# Reshaping a minibinder against a bacterial cupin

The surface this binder covered on its target, a bacterial cupin domain-containing protein, was mostly loop, including the target's C-terminal tail, with a few strand residues alongside. The 72-residue binder met it with its first and third helices and both ends of its chain.

Target sequence: MSSCELPQPGHAASGKPDSARSARVTAAGSRVHRFTPGNVNAWSGVPLQDYKAAATHHCGVTRSVLVGEHGERTSFHVRYFEIEPGGFTTRERHVHEHVVFVLRGSGVALLGDTEHELRFGDTLYIAPNEVHQLRNTSTEESFGFLCMVDAVRDVPIPVNR

Starting binder: MDPLEEIYIIAYDFIKENKDKLSDKELSAELKKRLAARVKKADPKDKPEYAKSAKSALADAPAMVKGKMDPI

Predicted structure:
């Protein structure tokens, strides 16, 4: 049994957060997005967006870009997607990879021609050109996950098969 | 190759080749012609799926031009 003690900050300039709804940004450009659980999970300073404008078939998906649209120089983006009960993403393939981390609920990932159950805390790697689709098989609870991708990436190709 | 996949490849390739050469209006009109030609050429049993796919790709063309066809 042990504990870790961190040095206490020695400066008095602390302590004036304005709003839990805004990101807190330092002079160097670092920032904190406060998490608020809800019907749709949200982060302060991060707009809730539609999953995509594309006409390809999808249902009940929203996205929040946590890293990648806020002036960062990273070579990757981090997005949070949430799928309503019974919803699903477009079935598609592309060269860029995905790294997925489940943060809410559970669902199913189609990878190639096989389905895989995903639960809270599971991670998923999607290889180049693997056909994939995520579905929320729950009737009551949302399915939410992080998705990390290259910042510069190819466009998706939707598929029916 | 399934019709949806094929149609979207045709649309992406066309836009990639021509977006710097044609206006958005010209791109849309010419893409429509190209996809209609592909539908007409399809085996009769597959034409409904090609036609549906072409309609979807034409609706997405503005997003393709703007680079907003973001995957999951």
């Amino acid at each position: 049994m042990s504990s870790c003690e961190l040095p206490q900050p020695g400066h008095a300039a602390s302590g004036k957060p304005d709003s839990a709804r805004s990101a807190r940004v330092t002079a160097a450009g670092s920032r904190v997005h406060r998490f608020t659980p809800g019907n749709v999970n949200a982060w302060s300073g991060v707009p809730l967006q539609d999953y995509k404008a594309a006409a390809t078939h999808h249902c009940g998906v929203t996205r929040s870009v946590l890293v990648g649209e806020h002036g960062e120089r990273t070579s990757f983006h981090v997005r949070y997607f949430e799928i309503e009960p019974g919803g699903f993403t477009t079935r598609e393939r592309h060269v860029h990879e995905h790294v997925v981390f489940v943060l809410r609920g559970s669902g199913v990932a189609l990878l190639g021609d096989t389905e895989h159950e995903l639960r809270f805390g599971d991670t998923l790697y999607i290889a180049p050109n693997e056909v994939h689709q995520l579905r929320n098989t729950s009737t009551e609870e949302s399915f939410g996950f992080l998705c990390m991708v290259d910042a510069v990436r190819d466009v998706p190709i939707p598929v029916n098969r | 190759m399934d019709p949806l996949e094929e149609i979207y490849i045709i649309a992406y390739d066309f836009i990639k080749e021509n977006k710097d050469k044609l206006s958005d209006k010209e791109l849309s009109a010419e893409l429509k012609k190209r996809l209609a030609a592909r539908v007409k050429k399809a085996d009769p049993k597959d034409k409904p799926e090609y036609a549906k796919s072409a309609k979807s790709a034409l609706a997405d063309a503005p997003a393709m031009v703007k680079g907003k066809m973001d995957p999951i």

All structures and outcomes here were computed from models of the interface, and none was measured. Each variant was built on the best design so far and compared with it.

## Variant 1

The binder carrying Tyr12 to Phe was predicted to underperform the starting design. In helix 1, Tyr12 had packed on target Val155 and Pro156 and hydrogen-bonded to the Pro156 backbone. Phe, lacking the hydroxyl, kept only Val155, which probably explains the decline.

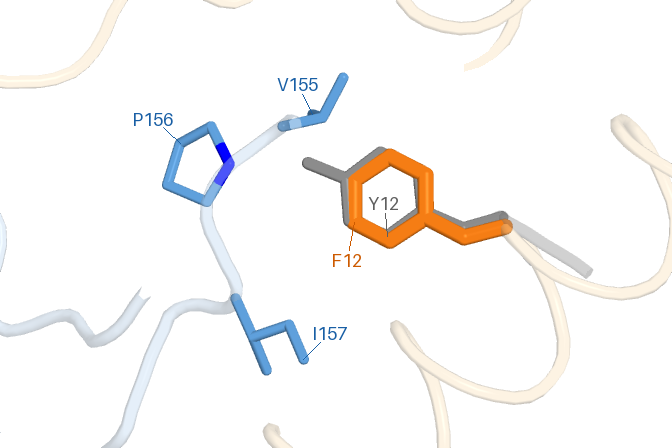
Tyr12 to Phe beside target Val155, Pro156 and Ile157, with the old side chain gray, the new one orange and target residues blue. The close-ups each come from a single predicted structure, whose polar contacts are dashed; a bond that most other predictions lack is treated as absent in the text.

## Variant 2

With Glu49 to Asp and Asp60 to Asn, the modelled interface bound far worse, and no reliable placement emerged. Both sat in helix 3, where Glu49 had bonded to target Asn160 and Arg161, and Asp60 to the target's Ala55 backbone. Either the shorter reach or the lost charge could have mattered.

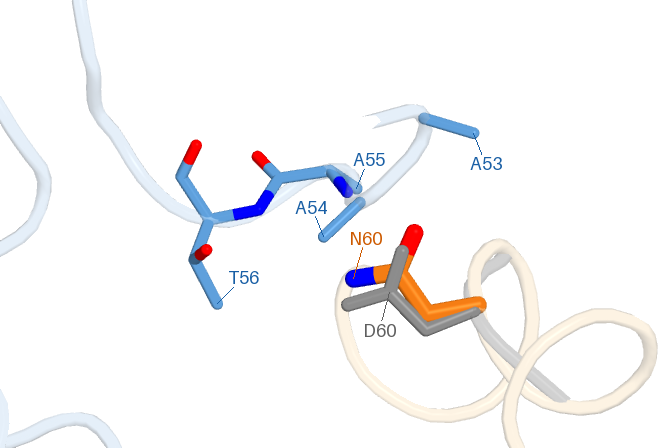
Asp60 to Asn, laid onto the earlier pose, near target Ala54 and Ala55.

## Variant 3

Once Tyr8 became Asn, binding was expected to decrease. The helix 1 ring had rested on target Thr56 and Pro158. Asn kept Pro158 and hydrogen-bonded to its backbone but lost Thr56, suggesting that broad packing was worth more than the new bond.

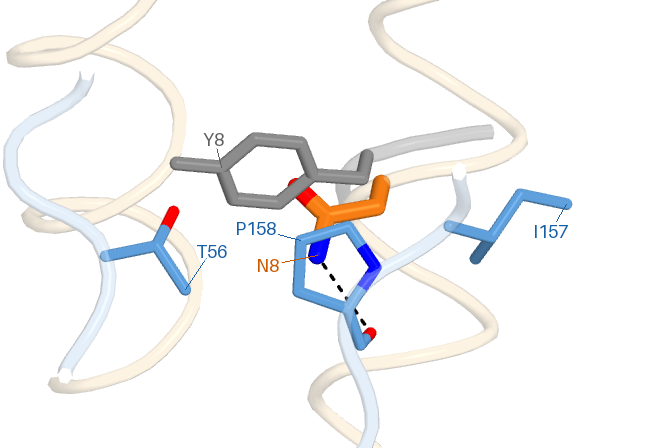
Tyr8 to Asn with target Thr56, Ile157 and Pro158.

## Variant 4

According to the prediction, Ile9 to Tyr, Glu49 to Ser, Asp60 to Tyr and Pro71 to Ser made the binder far worse at holding the target. Ile9 had packed on target Ile157, and Pro71 on target His94, His96 and Pro156. Without a trustworthy pose, no single change could be blamed.

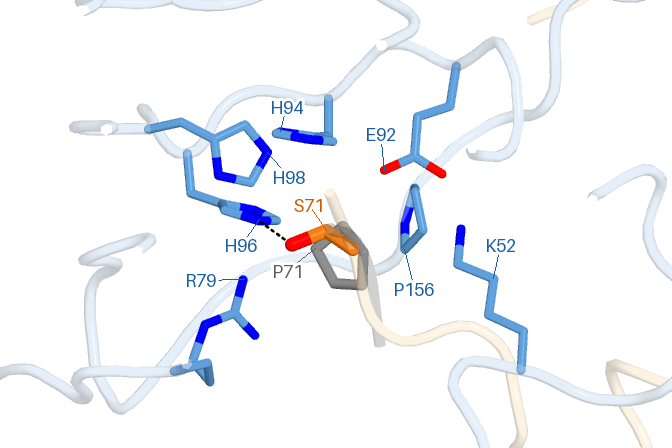
Pro71 to Ser near target Arg79, His94, His96 and Pro156.

## Variant 5

Introducing Asp2 to Glu and Tyr12 to Leu brought a steep decline in predicted binding. Asp2, in the opening loop, had hydrogen-bonded to the target's Asn160 backbone, and Leu could not supply Tyr12's hydroxyl. The docking was too uncertain to separate their effects.

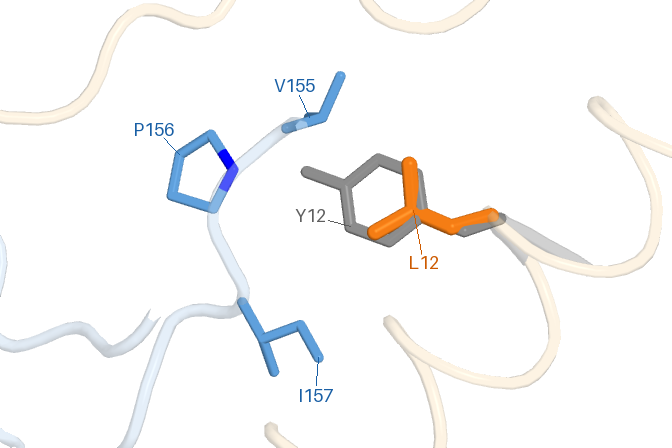
Tyr12 to Leu beside target Val155, Pro156 and Ile157.

## Variant 6

The binder with Leu4 to Ile and Glu49 to Asp fell short of the best design so far in predicted binding. Ile4 kept Leu's contacts with target Pro158, Val159 and Asn160. Asp49, perhaps too short, lost Glu's hydrogen bond to target Asn160 and salt bridge to Arg161.

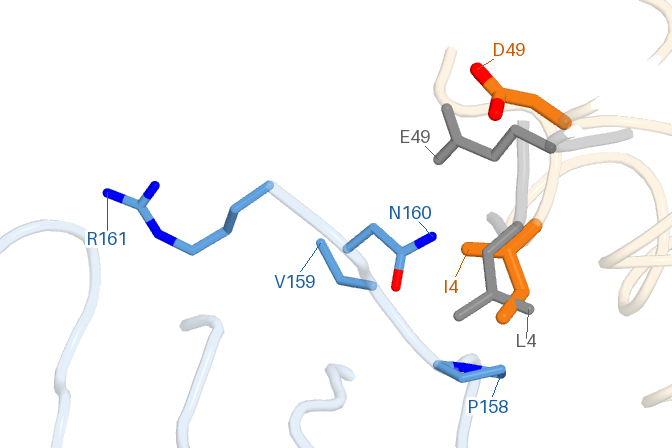
Leu4 to Ile and Glu49 to Asp along target Pro158 to Arg161.

## Variant 7

For Ser53 to Ala, the computed interface bound better, and the change was kept. Neither side chain made lasting contact with the target, so contacts do not explain the gain. Alanine favors helices and may have steadied helix 3.

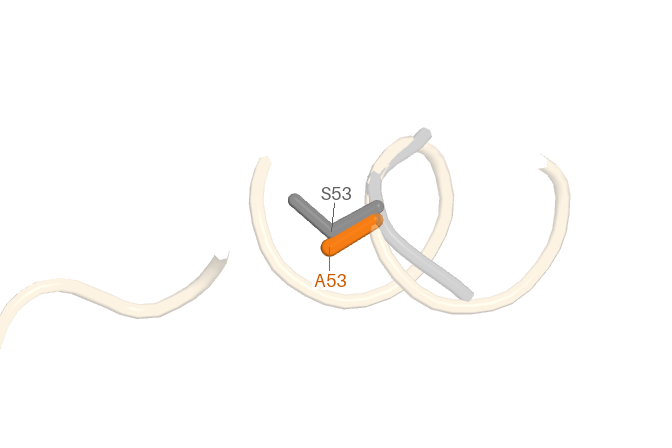
Ser53 to Ala, with no target residue close enough to draw.

## Variant 8

With Met69 changed to Tyr, binding was expected to drop sharply. In the binder's C-terminal loop, the ring traded Met's contact with target Val155 for Lys52 and Pro156. Binder Asp60, Asp70 and Ile72 lost hydrogen bonds, suggesting that its bulk disturbed neighboring contacts.

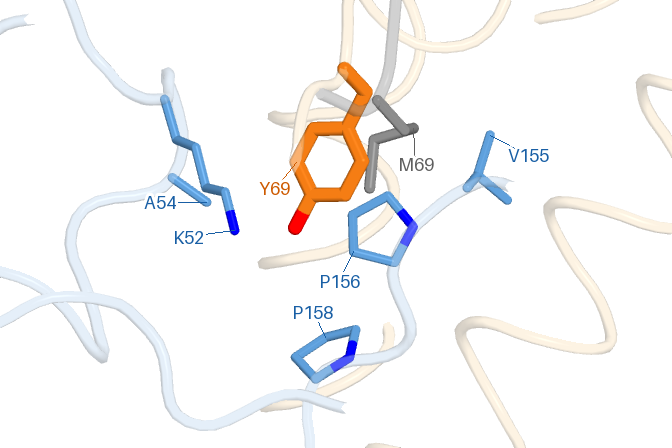
Met69 to Tyr among target Lys52, Val155 and Pro156.

## Variant 9

Asp60 to Met left the binder far worse at holding the target in the prediction, with no dependable binding position. Asp60 had nestled against target Ala54 and Ala55. Its carboxylate suited a backbone hydrogen bond there that the longer, greasy Met could hardly replace.

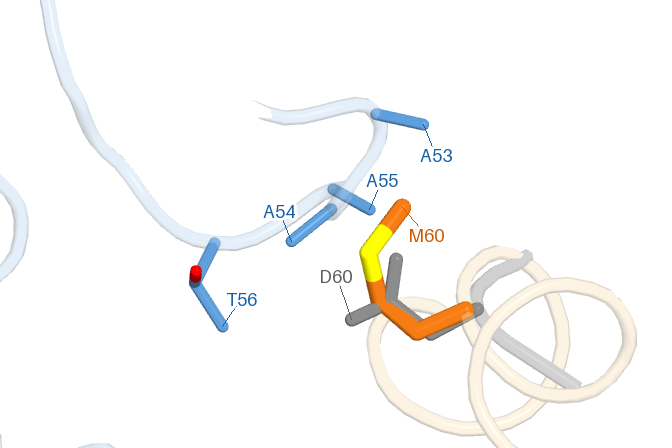
Asp60 to Met, laid onto the earlier pose, near target Ala54 and Ala55.

## Variant 10

Introducing Ala59 to Trp lowered predicted binding. Ala59, in helix 3, had only grazed target Ala55, whereas Trp packed against it. The extra contact did not help, and the contacts leave the loss unexplained.

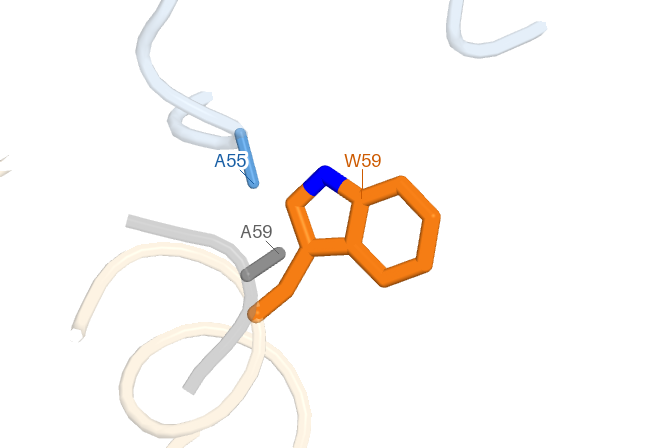
Ala59 to Trp beside target Ala55.

## Variant 11

The binder carrying Glu49 to Lys and Ala59 to Leu was predicted to trail the best design so far by a wide margin. Leu59 packed on target Ala55, but the salt bridges to target Arg161 from binder positions 49 and 2 vanished. Placing a positive charge near arginine plausibly contributed.

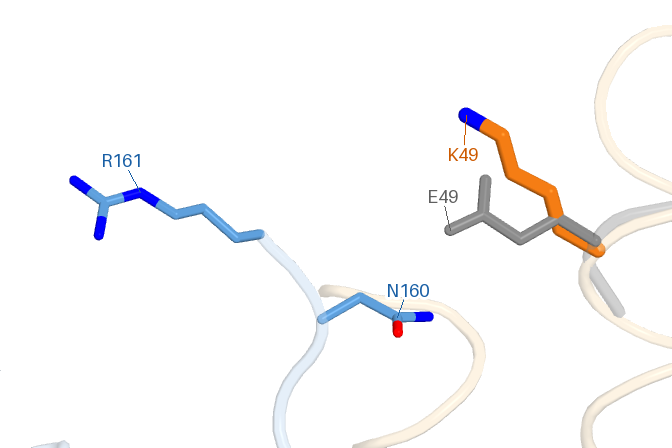
Glu49 to Lys near target Asn160 and Arg161.

## Variant 12

With Ile9 to Val, Ala53 back to Ser, Asp70 to Pro and Pro71 to Ser, the modelled interface bound about the same, and none was adopted. Val9 still touched target Ile157. Pro70 gave up salt bridges to target Arg63, Arg79 and Arg153 but packed on Lys52 and Arg63, while Ser71 hydrogen-bonded to target His96. Gains and losses may have cancelled.

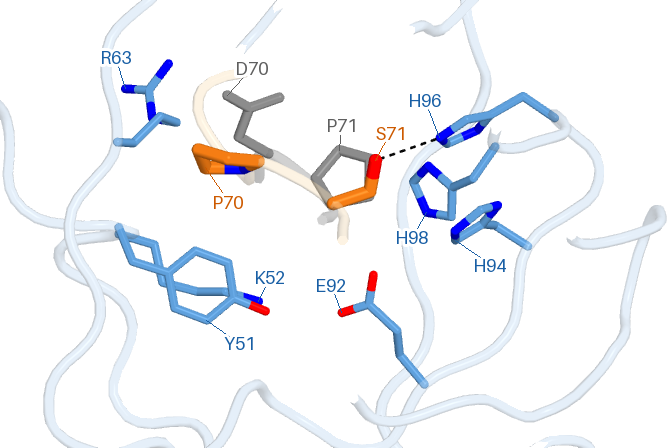
Pro71 to Ser and Asp70 to Pro near target Lys52, Arg63 and His96.

## Variant 13

Once Pro3 to Trp, Tyr8 to His, Pro71 to Tyr and Ile72 to Tyr were combined, expected binding fell steeply and the model could not settle on a pose. Ile72 had filled a pocket including target Tyr51, Phe81, Leu134 and Phe145. Tyr may have been too large for it, though the other changes cloud that inference.

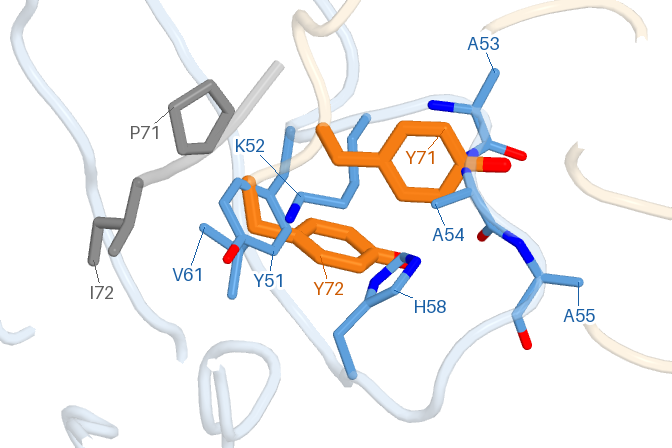
Ile72 to Tyr and Pro71 to Tyr, laid onto the earlier pose, near target Tyr51 to Ala55.

## Variant 14

According to the prediction, Tyr12 to Val, Lys68 to Asp, Pro71 to Tyr and Ile72 to Val made the binder better at holding the target, and all were carried forward. Val12 lost the bond to target Pro156 but packed on Val155 and Ile157, so the hydroxyl was dispensable in this combination. Tyr71 added packing on target His94, Arg153 and Asp154, and a hydrogen bond to Asp154. Val72 stayed in the pocket, while Asp68 just brushed target Ala53. No change could be credited alone.

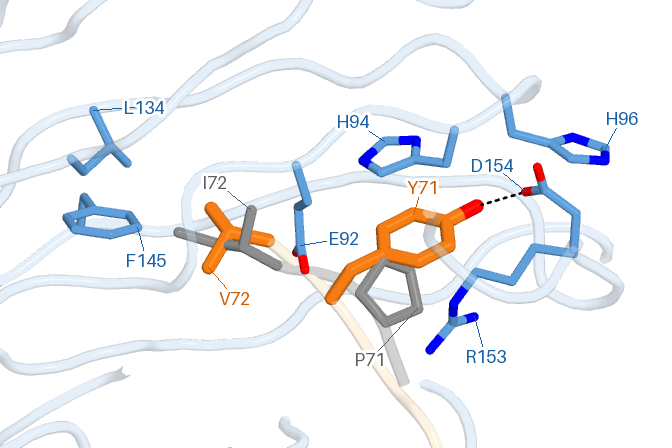
Ile72 to Val and Pro71 to Tyr near target His94, Phe145, Arg153 and Asp154.

## Variant 15

Introducing Tyr8 to Ile, Ile9 to Tyr, Asp70 to Glu and Val72 to Tyr gave a large decline in predicted binding and a different pose. Positions 8 and 9 left target Ile157 for Val95, Glu70 held none of Asp's salt bridges, and Tyr72 lay outside the pocket. This again hinted that the pocket disfavored a large ring.

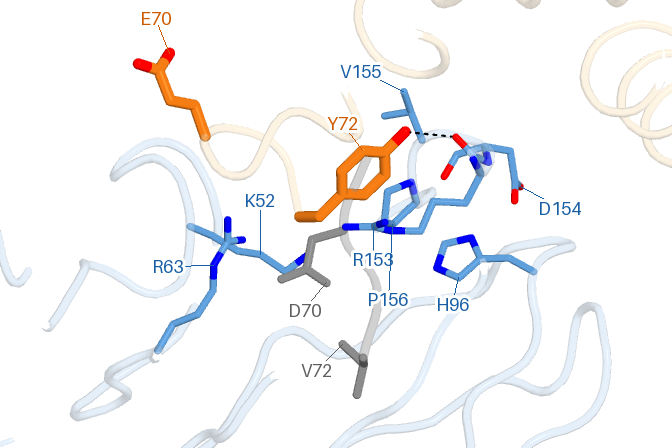
Val72 to Tyr and Asp70 to Glu near target Lys52, Arg63 and Arg153, with the old binder laid onto the new pose.

## Variant 16

The binder with Ile9 to Val and Met69 to Asn was predicted to outperform the best design so far, and both changes were kept. Val9 retained target Ile157, while Asn69 exchanged packing on target Val155 for a hydrogen bond from its own backbone to target Arg63.

The pose shifted too. Binder Asp70 left target Arg79 and Arg153 to pair backbones with target Ala53, and binder Tyr71 settled on target Ala54 and Val155. The gain may have come from this rearrangement as a whole.

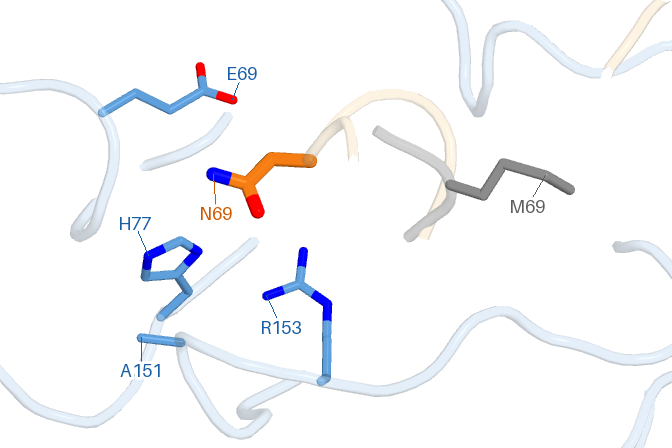
Met69 to Asn near target Glu69, His77 and Arg153, with the old binder laid onto the new pose.

## Variant 17

For Asp60 to Asn, Asn69 to Gln, Asp70 to Phe and Tyr71 to His, the computed interface bound far worse, with no credible docking. All four positions had held the target, through Ala55, Arg63, Ala53 and Val155 respectively. Their effects could not be untangled, though this echoed the earlier Asp60 replacements.

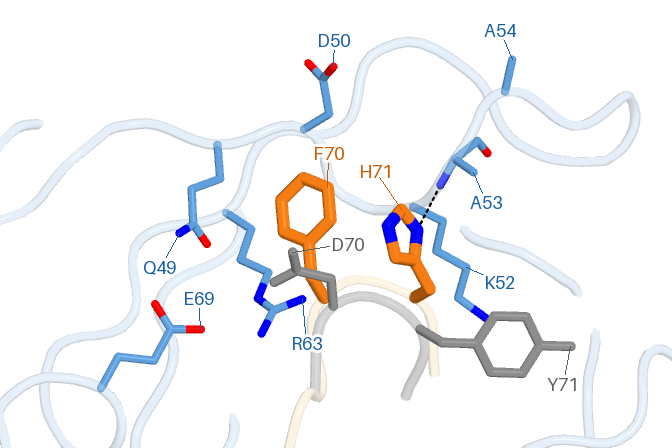
Asp70 to Phe and Tyr71 to His near target Lys52, Ala53, Ala54 and Arg63.

## Variant 18

With Leu4 to Ile and Asp70 to Tyr, binding was expected to decrease. Ile4 preserved contacts with target Pro158 and Asn160. Tyr70 removed a negative charge near target Glu69 and packed on target Gln49 and Lys52, but lost the backbone pairing with Ala53, which may have mattered more.

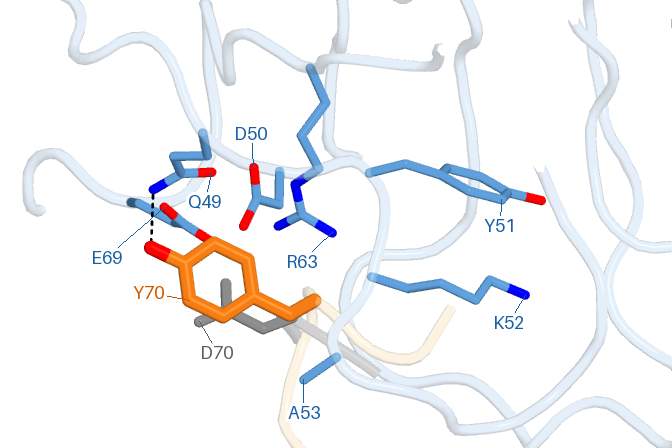
Asp70 to Tyr near target Gln49, Lys52, Ala53 and Glu69.

## Variant 19

Val72 to Ile made the binder no better or worse at holding the target in the prediction, so Val stayed. Now outside the pocket, either residue lay on target Arg153, Val155 and Pro156, where an extra carbon apparently added little.

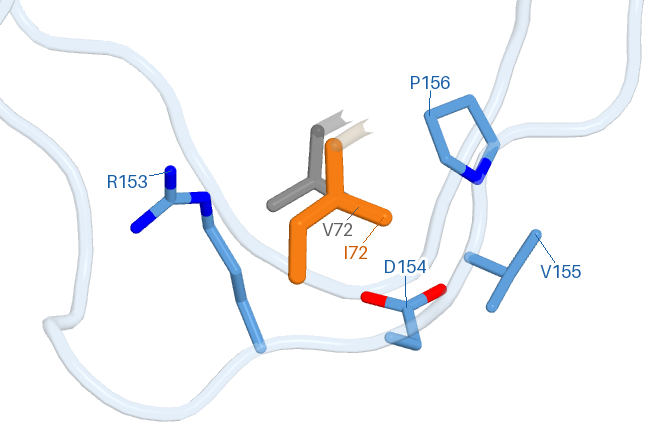
Val72 to Ile beside target Arg153, Val155 and Pro156.

## What the target wants

The best design was variant 16, with a confidently modelled interface and far better predicted binding than the start. It carried Ile9 to Val, Tyr12 to Val, Ser53 to Ala, Lys68 to Asp, Met69 to Asn, Pro71 to Tyr and Ile72 to Val.

Final binder: MDPLEEIYVIAVDFIKENKDKLSDKELSAELKKRLAARVKKADPKDKPEYAKAAKSALADAPAMVKGDNDYV

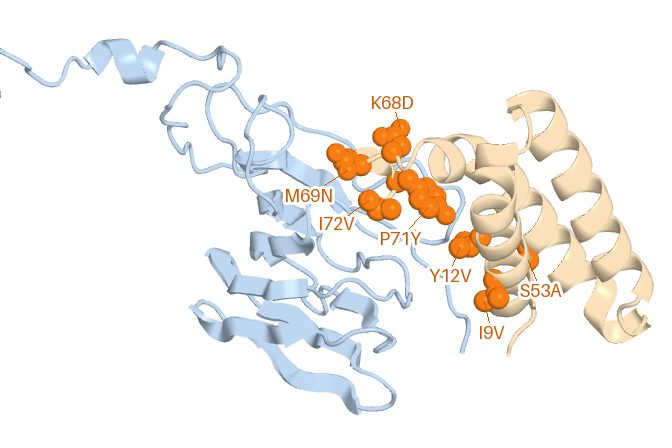
The final complex, with the target pale blue, the binder pale orange and changed side chains as orange spheres.

The predictions favored nonpolar packing along the target's tail, from Val155 to Pro158. Helix 1 supplied Leu4, the Tyr8 ring and compact valines at 9 and 12, joined by binder Met64, Tyr71 and a branched Val or Ile at 72.

Polar anchors surrounded that packing: binder Asp2 on target Asn160, Glu5 on target Arg93, and Asp60 on the target's Ala55 backbone. The binder's backbone at Asn69 and Asp70 held target Arg63 and Ala53. Ala was preferred to Ser at binder position 53, away from the interface.

The predictions argued against replacing Asp60, shrinking Tyr8, or adding bulky rings at 59 and 69. Variants that altered Glu49 or put Tyr at 9 or 72 also fared poorly, though those changes were never tested alone.